# Worked Problems: An Antibody Fv Against a Nucleotidyltransferase Domain-Containing Protein

The target is a nucleotidyltransferase domain-containing protein from candidate division KSB1 bacterium.

Target sequence: MIVNTIVKHAKAARIILFGSRARQDAHPRSDYDVAIDDPQLTPALLAKLRAELEALPTLLNIDLVWINHAAPVLRHRILSEGKTLYE

Starting antibody, heavy then light variable domain, each numbered sequentially: VH: EVQLVESGGGLVQPGGSLRLSCAASGFNFADYSMSWVRQAPGKGLEWVANIERDRGRQYYLDSLKGRFTISRDNAKNSLYLQMNSLRAEDTAVYYCARATPSGPLDGKPWGQGTLVTVSS VL: DIQMTQSPSSLSASVGDRVTITCRASQGLLGLNAWYQQKPGKAPKLLLYAATNLASGVPSRFSGSGSGTDFTLTISSLQPEDFATYYCQQKGLDTLTFGQGTKVEIK

This is the structural model for those sequences.
Amino acid sequence: MIVNTIVKHAKAARIILFGSRARQDAHPRSDYDVAIDDPQLTPALLAKLRAELEALPTLLNIDLVWINHAAPVLRHRILSEGKTLYE
Amino acid sequence: EVQLVESGGGLVQPGGSLRLSCAASGFNFADYSMSWVRQAPGKGLEWVANIERDRGRQYYLDSLKGRFTISRDNAKNSLYLQMNSLRAEDTAVYYCARATPSGPLDGKPWGQGTLVTVSS
Amino acid sequence: DIQMTQSPSSLSASVGDRVTITCRASQGLLGLNAWYQQKPGKAPKLLLYAATNLASGVPSRFSGSGSGTDFTLTISSLQPEDFATYYCQQKGLDTLTFGQGTKVEIK
Repeated sequence: MIVNTIVKHAKAARIILFGSRARQDAHPRSDYDVAIDDPQLTPALLAKLRAELEALPTLLNIDLVWINHAAPVLRHRILSEGKTLYE
Repeated sequence: EVQLVESGGGLVQPGGSLRLSCAASGFNFADYSMSWVRQAPGKGLEWVANIERDRGRQYYLDSLKGRFTISRDNAKNSLYLQMNSLRAEDTAVYYCARATPSGPLDGKPWGQGTLVTVSS
Repeated sequence: DIQMTQSPSSLSASVGDRVTITCRASQGLLGLNAWYQQKPGKAPKLLLYAATNLASGVPSRFSGSGSGTDFTLTISSLQPEDFATYYCQQKGLDTLTFGQGTKVEIK
């Protein structure tokens, strides 16, 4: 669901799972922390992706981060612990 | 041209061990996660194990944990499967294949397979 | 592990027929599905990945649909070279699961 929703609008994106689920220390109800790496993304498309992810049939929260505009500390964390889901 | 060649199959008694090898050529082996998939005679495909390109983390079909060990040697462009405590249900052709981050085993040629027969 | 149910297990069809194969997975939040074709004595060949994307060199008569846990492979007009066994595959985070296969036979 997550990967297909994103690539429908951003086919050239790299998608990275990070946070507790990438570290494998998540609880079953932990959030999904997802980063998108796409220099051609726009703020409007990012908002559309977040809305579509929120509409997915799941009780779990999906937090989408645009890595290209993330703070340096967060970008470093994503790249160091992240697991690539799509590229 | 991408090539994957499996070897090390053969006849083994229940409880025995075998080590399978997969020799890779035609691509940068270290850049790919790798998988073993098996197919019992006349049956469907069953994923066995995966090993990541980066940290070498290993993942197994739950029923095989503790008996099978996947490993790789990037300097030799080789993938391995150590199989211990073999059972009759492990009889299959074993394939190696490149794995992708999005899930599919690469559409370029898988190996030809190596037959493992576990029989008294 | 992900459980996969593929339907039907076999079917008979004629050249020119529209063929539909379905697959249901026990998990699908990540949404990573693929389809493979296998002919006797050969290794499997990737047809579709991420549910709807055709692999390189695959004819346009093959298409995929679905999301989440339910996926469909369609062959719009069956050709003689399409008689084979077809497998769906779902990826979890670190594991893979194949469906049991669908054998497509000549009628």

The structures here are computed, and so is every effect, which reflects a structure prediction model's view of the interface and has not been confirmed by experiment.

## 1. Heavy R53D

Problem. My supervisor asks me to check this mutation in CDR-H2, and I would be grateful for help: is the R53D version predicted to be a better binder than the incumbent, which is the starting design?

Solution. No, it is predicted to be the poorer binder, and the starting design stays. In the incumbent, heavy Arg53 forms a salt bridge with the target's Glu87. Aspartate reverses the charge, and the model no longer settles on a reliable placement. A likely reason is that two acidic groups repel where opposite charges had attracted.

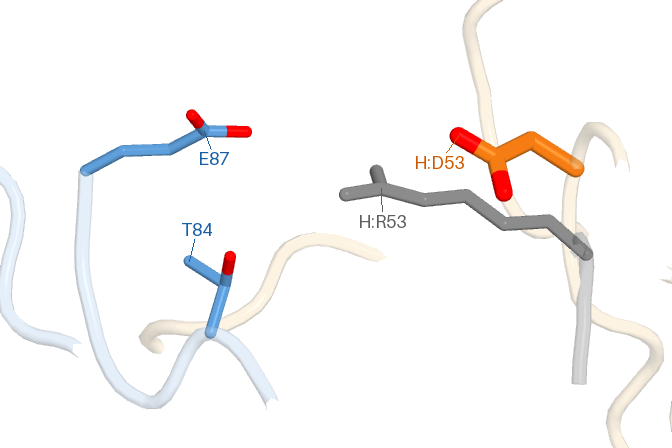
Close-up of heavy R53D, with the old side chain in gray, the new one in orange, and the target's Thr84 and Glu87 in blue. The close-ups each come from a single predicted structure, whose polar contacts are dashed; the description keeps to bonds found in a majority of the models.

## 2. Light L30F

Problem. Hypothetically, would L30F in CDR-L1 make this binder worse at binding the target, or better?

Solution. Worse, by prediction, so the mutation is dropped. Light Leu30 packs against the target's Tyr32, while its backbone hydrogen-bonds with the backbone of the target's Val3. With phenylalanine the predicted pose becomes too uncertain to read. Perhaps the larger aromatic ring is too bulky for the space leucine fills.

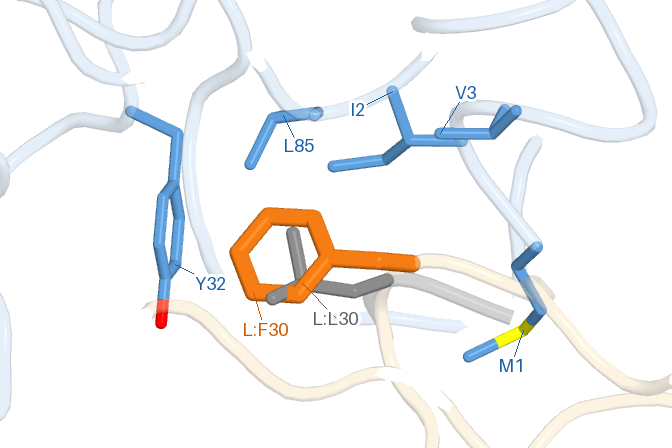
Close-up of light L30F, with the target's Met1, Ile2, Val3, Tyr32 and Leu85.

## 3. Light A51N

Problem. Does A51N, in CDR-L2, render the binder less effective at binding the target?

Solution. Yes, less effective, according to the prediction, and Ala51 is kept. That alanine makes only slight contact with the target's Asn4, on a helix. Asparagine is larger and polar, yet the variant has no dependable pose. With so little contact to lose, the contacts do not explain the result.

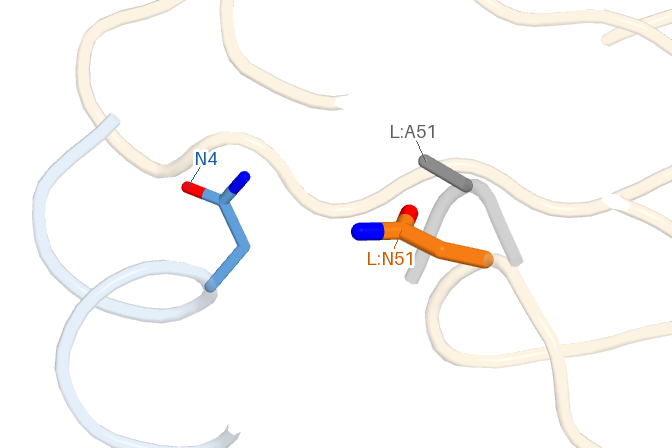
Close-up of light A51N, with the target's Asn4.

## 4. Light A51L

Problem. Which direction is binding predicted to move with A51L, at the same CDR-L2 position?

Solution. Upward: the variant is predicted to bind better and becomes the incumbent, carrying Leu51 forward. Where alanine only grazed the target's Asn4, leucine packs against it. Elsewhere, heavy Arg57 and Tyr59 now pack on the target's Gln24, and Tyr59 also hydrogen-bonds to it. The salt bridge between light Asp94 and the target's Lys83 is lost. Asparagine, similar in size to leucine, did poorly here, so hydrophobic character probably matters as well as bulk.

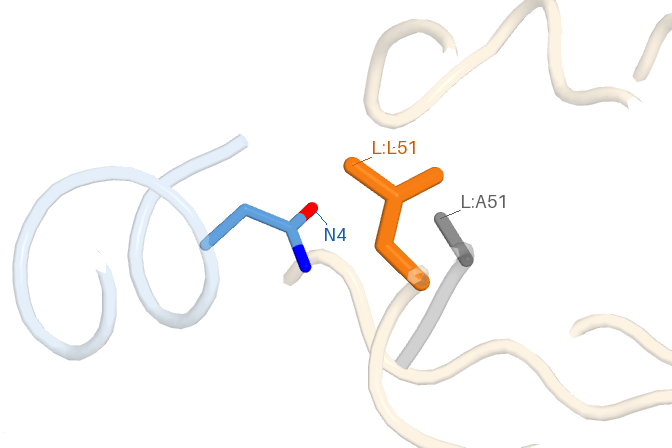
Close-up of light A51L, with the target's Asn4.

## 5. Light G31W

Problem. True or false: the G31W variant, altered in CDR-L1, is predicted to bind the target less tightly than the incumbent does.

Solution. True; it is predicted to bind far less tightly, and Gly31 remains. The glycine's backbone hydrogen-bonds to the target's Asn4. Tryptophan, the largest side chain, leaves the model without a trustworthy pose. The simplest inference is crowding: a bulky ring system is added where there had been no side chain at all.

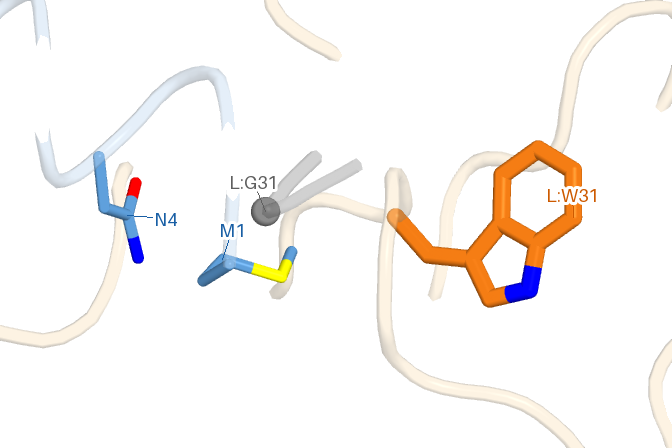
Close-up of light G31W, with the target's Met1 and Asn4.

## 6. Heavy P101R with light L30F

Problem. Would the variant carrying both P101R, in CDR-H3, and L30F, in CDR-L1, be expected to hurt the binder's grip on the target?

Solution. Yes, it is predicted to weaken binding greatly, and neither mutation is kept. Heavy Pro101 packs on the target's Thr84 and Glu87, and light Leu30 keeps the contacts with Val3 and Tyr32 described earlier. The double variant has no reliable pose. L30F was already unfavorable alone in the starting design, and its extra bulk may contribute again, but the share owed to P101R cannot be separated.

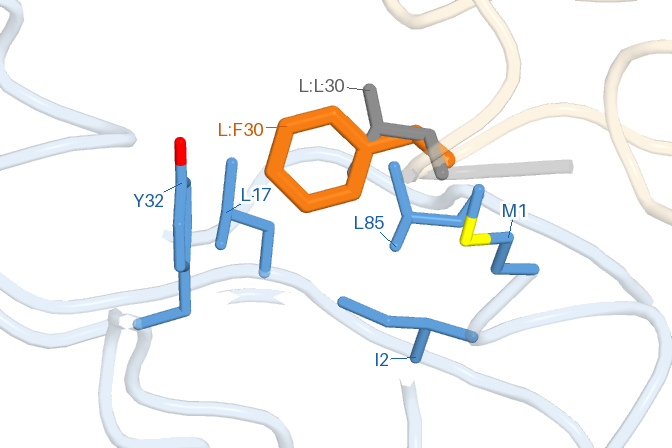
Close-up of light L30F, with the target's Met1, Ile2, Leu17, Tyr32 and Leu85.

## 7. Heavy G103P

Problem. Another check for my supervisor: is the G103P version, changed in CDR-H3, predicted to be a better binder than the incumbent?

Solution. Yes, it is the better binder by prediction, and Pro103 joins Leu51 in the new incumbent. Gly103 has no steady contact with the target; Pro103 just grazes the target's Tyr86. Heavy Asp54 gains a salt bridge with the target's Arg14, but Arg53 now sits near that same positive charge, Arg57 lies near Lys83, and the contacts of Arg57 and Tyr59 with Gln24 disappear. This mixed account does not explain the gain.

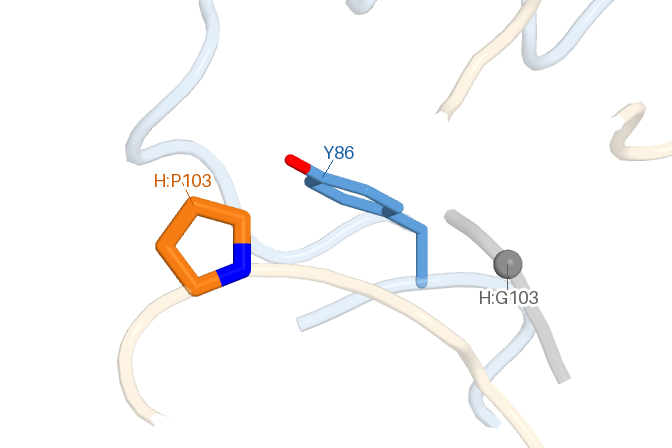
Close-up of heavy G103P, the old binder laid onto the new pose, with the target's Tyr86.

## 8. Light G31R

Problem. Hypothetically, would G31R in CDR-L1 make this binder worse at binding the target, or better?

Solution. Much worse, the model predicts, so Gly31 stays. The glycine's backbone hydrogen bond to the target's Asn4 is again what is at stake, and the arginine variant offers no dependable pose. Like tryptophan, arginine is long and bulky, so lack of room is a reasonable inference.

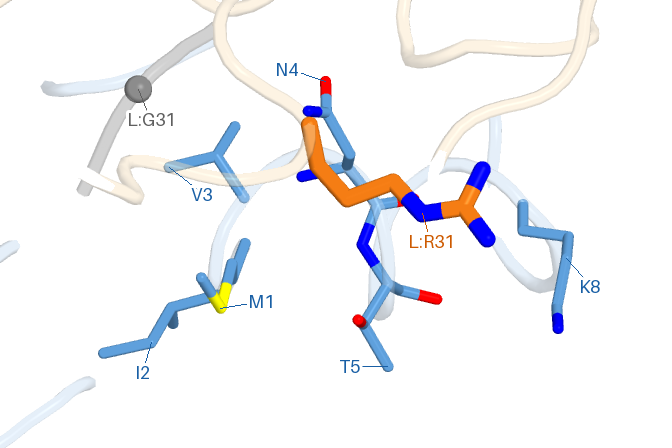
Close-up of light G31R, the variant laid onto the earlier design's pose, with the target's Met1, Ile2, Val3, Asn4, Thr5 and Lys8.

## 9. Heavy P103N with light L30G

Problem. Does combining P103N, in CDR-H3, with L30G, in CDR-L1, render the binder less effective at binding the target?

Solution. Yes, far less effective by prediction, and both mutations are discarded. Heavy Pro103 only grazes the target's Tyr86, whereas light Leu30 packs on Tyr32. The double variant's pose is too uncertain to read. Glycine has no side chain to replace leucine's packing, which may be part of the loss, but the two mutations are not tested apart.

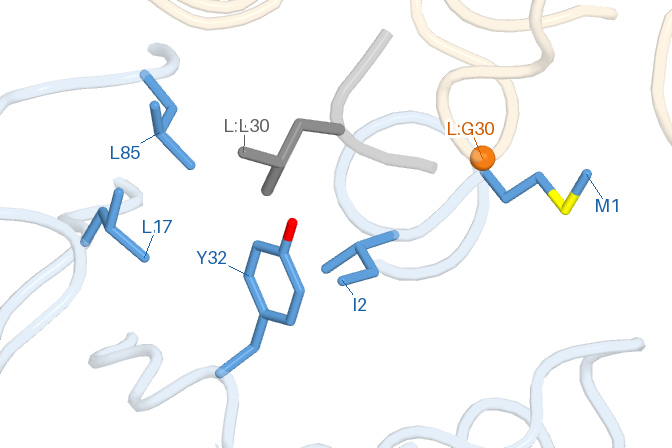
Close-up of light L30G, the variant laid onto the earlier design's pose, with the target's Met1, Ile2, Leu17, Tyr32 and Leu85.

## 10. Light L29G

Problem. Which direction is binding predicted to move with L29G, in CDR-L1?

Solution. Downward, so Leu29 is retained. It packs on the target's Ile2, Tyr32 and Thr58, and its backbone hydrogen-bonds with the backbones of Met1 and Ile2. Gly29 merely grazes Met1. Light Gly28 also loses its backbone hydrogen bond with Met1, while Leu30 gains packing on Leu85. The likely cost is the hydrophobic side chain, which glycine cannot supply.

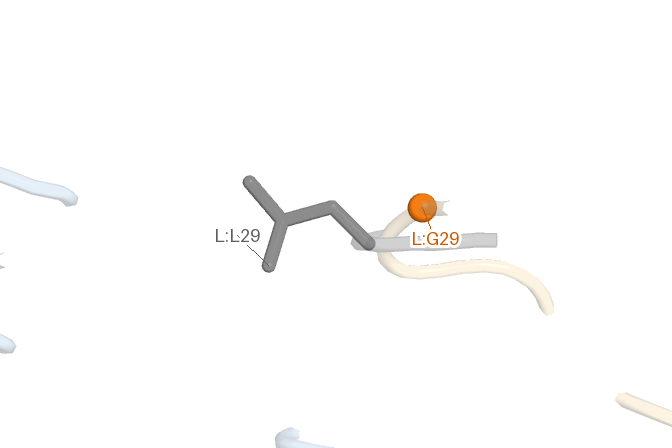
Close-up of light L29G, the old binder laid onto the new pose, with no target residue close enough to be drawn.

## 11. Light G31K

Problem. True or false: the G31K variant, changed in CDR-L1, is predicted to bind the target less tightly than the incumbent does.

Solution. True; the predicted loss is large, and Gly31 stays. Its backbone hydrogen-bonds to the target's Asn4, but the lysine variant has no trustworthy pose in which to look for that bond. Lysine is another long side chain, so the result fits the same inference of too little space.

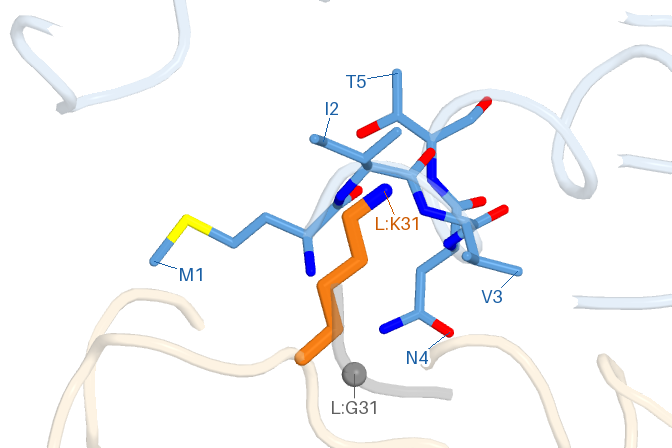
Close-up of light G31K, the variant laid onto the earlier design's pose, with the target's Met1, Ile2, Val3, Asn4 and Thr5.

## 12. Light Y49E

Problem. Would the Y49E variant, altered in the light-chain framework, be expected to hurt the binder's grip on the target?

Solution. Yes, binding is predicted to weaken, and Tyr49 is kept. The tyrosine lightly touches the target's Val7, Lys11 and Tyr86; glutamate keeps only a slight touch on Tyr86. Heavy Ser102 also stops packing on Tyr86. A plausible reason is that glutamate swaps a broad aromatic surface for a smaller, charged group.

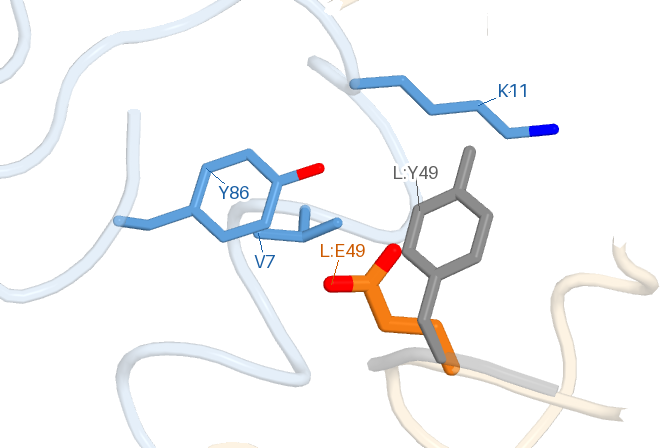
Close-up of light Y49E, with the target's Val7, Lys11 and Tyr86.

## 13. Heavy P101Y

Problem. One more for my supervisor: is the P101Y version, altered in CDR-H3, predicted to be a better binder than the incumbent?

Solution. Yes, it is predicted to be the better binder, and Tyr101 is carried forward with Leu51 and Pro103. Pro101 has no steady target contact in this incumbent, while Tyr101 packs on the target's Lys83, Thr84 and Leu85. The pose shifts: heavy Arg57 and Tyr59 hydrogen-bond to Gln24, while Asp54 loses its salt bridge with Arg14 and Arg55 its hydrogen bond to the backbone of Gly82. Tyrosine's large aromatic side chain probably helps by covering more of the target.

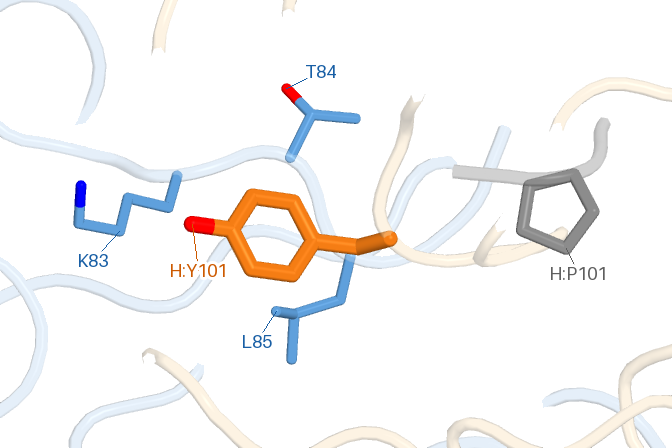
Close-up of heavy P101Y, the old binder laid onto the new pose, with the target's Lys83, Thr84 and Leu85.

## 14. Heavy R53D with heavy T100G

Problem. Hypothetically, would R53D in CDR-H2 and T100G in CDR-H3, made together, leave this binder worse at binding the target, or better?

Solution. Better, the model predicts, and both mutations enter the new incumbent. Neither position has steady target contact before or after. The one gain is a hydrogen bond from heavy Ser102's side chain to the backbone of the target's Leu85. R53D alone was unfavorable in the starting design, but there Arg53 had a salt bridge with Glu87 to lose; here it has none. The contacts do not say which mutation helps, or why.

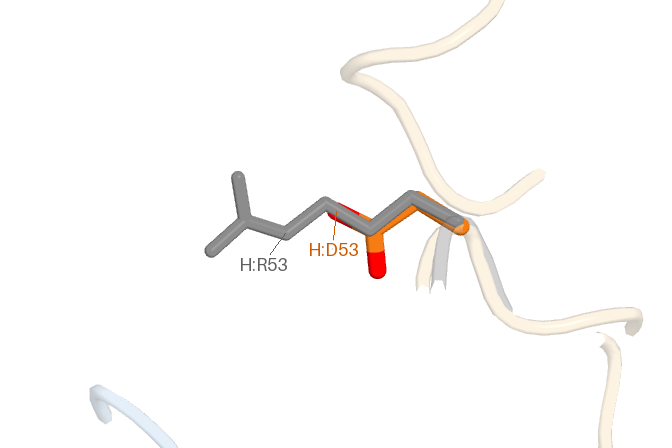
Close-up of heavy R53D, with no target residue close enough to be drawn.

## 15. Light L30Y

Problem. Does L30Y, in CDR-L1, render the binder less effective at binding the target?

Solution. Yes, far less effective by prediction, and Leu30 stays. It packs on the target's Tyr32 and shares a backbone hydrogen bond with Val3. The tyrosine variant yields no reliable pose. As with phenylalanine, a large aromatic ring is probably too big for leucine's place.

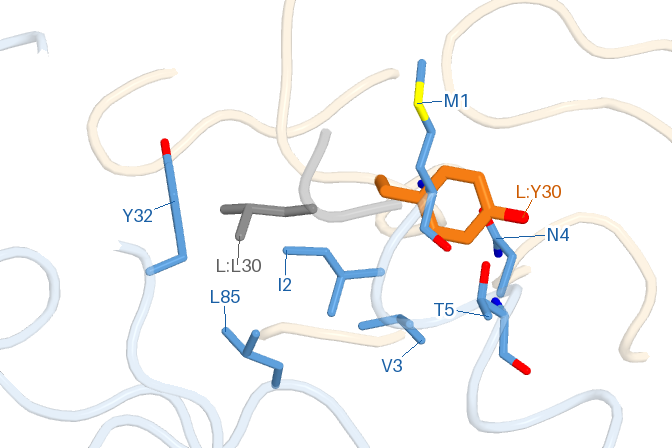
Close-up of light L30Y, the variant laid onto the earlier design's pose, with the target's Met1, Ile2, Val3, Asn4, Thr5, Tyr32 and Leu85.

## 16. Light G31A

Problem. Which direction is binding predicted to move with G31A, in CDR-L1?

Solution. Downward, and by a wide margin, so Gly31 is kept. Gly31 lightly touches the target's Met1, Ile2, Val3 and Asn4; Ala31 still touches all but Ile2. Yet the pose shifts, and heavy Arg57 and Tyr59 lose Gln24. New contacts, including heavy Tyr101 with Tyr86 and Glu87, do not make up for it in the prediction. Even one added methyl group may be too much here.

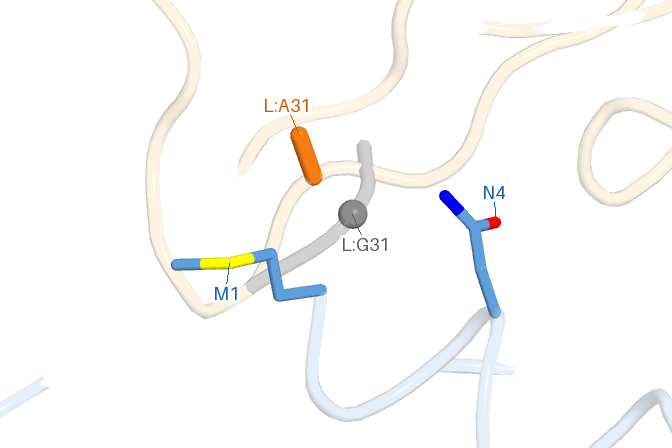
Close-up of light G31A, with the target's Met1 and Asn4.

## The final design

The overall best is the incumbent from Problem 14, carrying light A51L and heavy G103P, P101Y, R53D and T100G. It is predicted to bind far better than the starting design.

Final antibody, heavy then light variable domain: VH: EVQLVESGGGLVQPGGSLRLSCAASGFNFADYSMSWVRQAPGKGLEWVANIEDDRGRQYYLDSLKGRFTISRDNAKNSLYLQMNSLRAEDTAVYYCARAGYSPPLDGKPWGQGTLVTVSS VL: DIQMTQSPSSLSASVGDRVTITCRASQGLLGLNAWYQQKPGKAPKLLLYALTNLASGVPSRFSGSGSGTDFTLTISSLQPEDFATYYCQQKGLDTLTFGQGTKVEIK

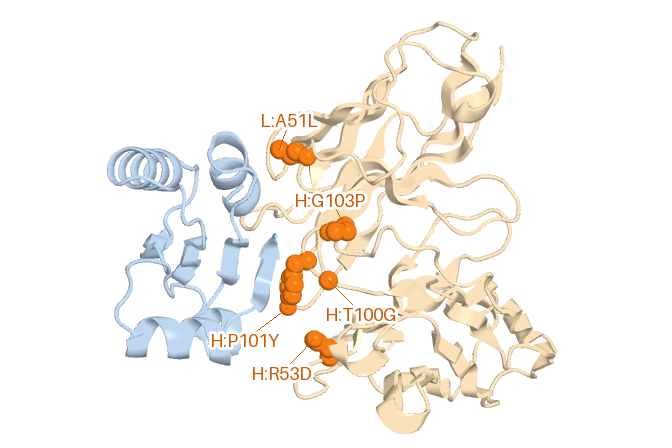
The whole final complex, with the target in pale blue, the binder in pale orange, and the side chains that differ from the start as orange spheres.

## What this target wants from a binder

The predictions favor a light chain that keeps CDR-L1 compact and hydrophobic against the target's first residues and Tyr32. Position 31 should stay glycine: alanine, lysine, arginine and tryptophan are all predicted to be far worse. Position 30 suits leucine; phenylalanine and tyrosine do poorly, and glycine fails in the one pairing tried. Position 29 needs leucine rather than glycine. In CDR-L2, position 51 favors leucine over alanine against Asn4, and asparagine is best avoided. Framework Tyr49 is preferable to glutamate.

On the heavy chain, the predictions favor a broad aromatic side chain at position 101, over Lys83 and Leu85. Arginine there was tried only alongside L30F, so its own effect is unknown. Proline suits position 103 better than glycine, for reasons the contacts leave open; asparagine was tested only in a pair. Aspartate at 53 with glycine at 100 helps as a pair, but aspartate at 53 is unfavorable where Arg53 holds Glu87.

Several untested residues also carry the final predicted interface and merit caution: heavy Glu52, with its salt bridge to Lys83; heavy Arg57 and Tyr59 at Gln24; heavy Ser102 at Leu85 and Tyr86; and light Leu93 against Leu17 and Arg21.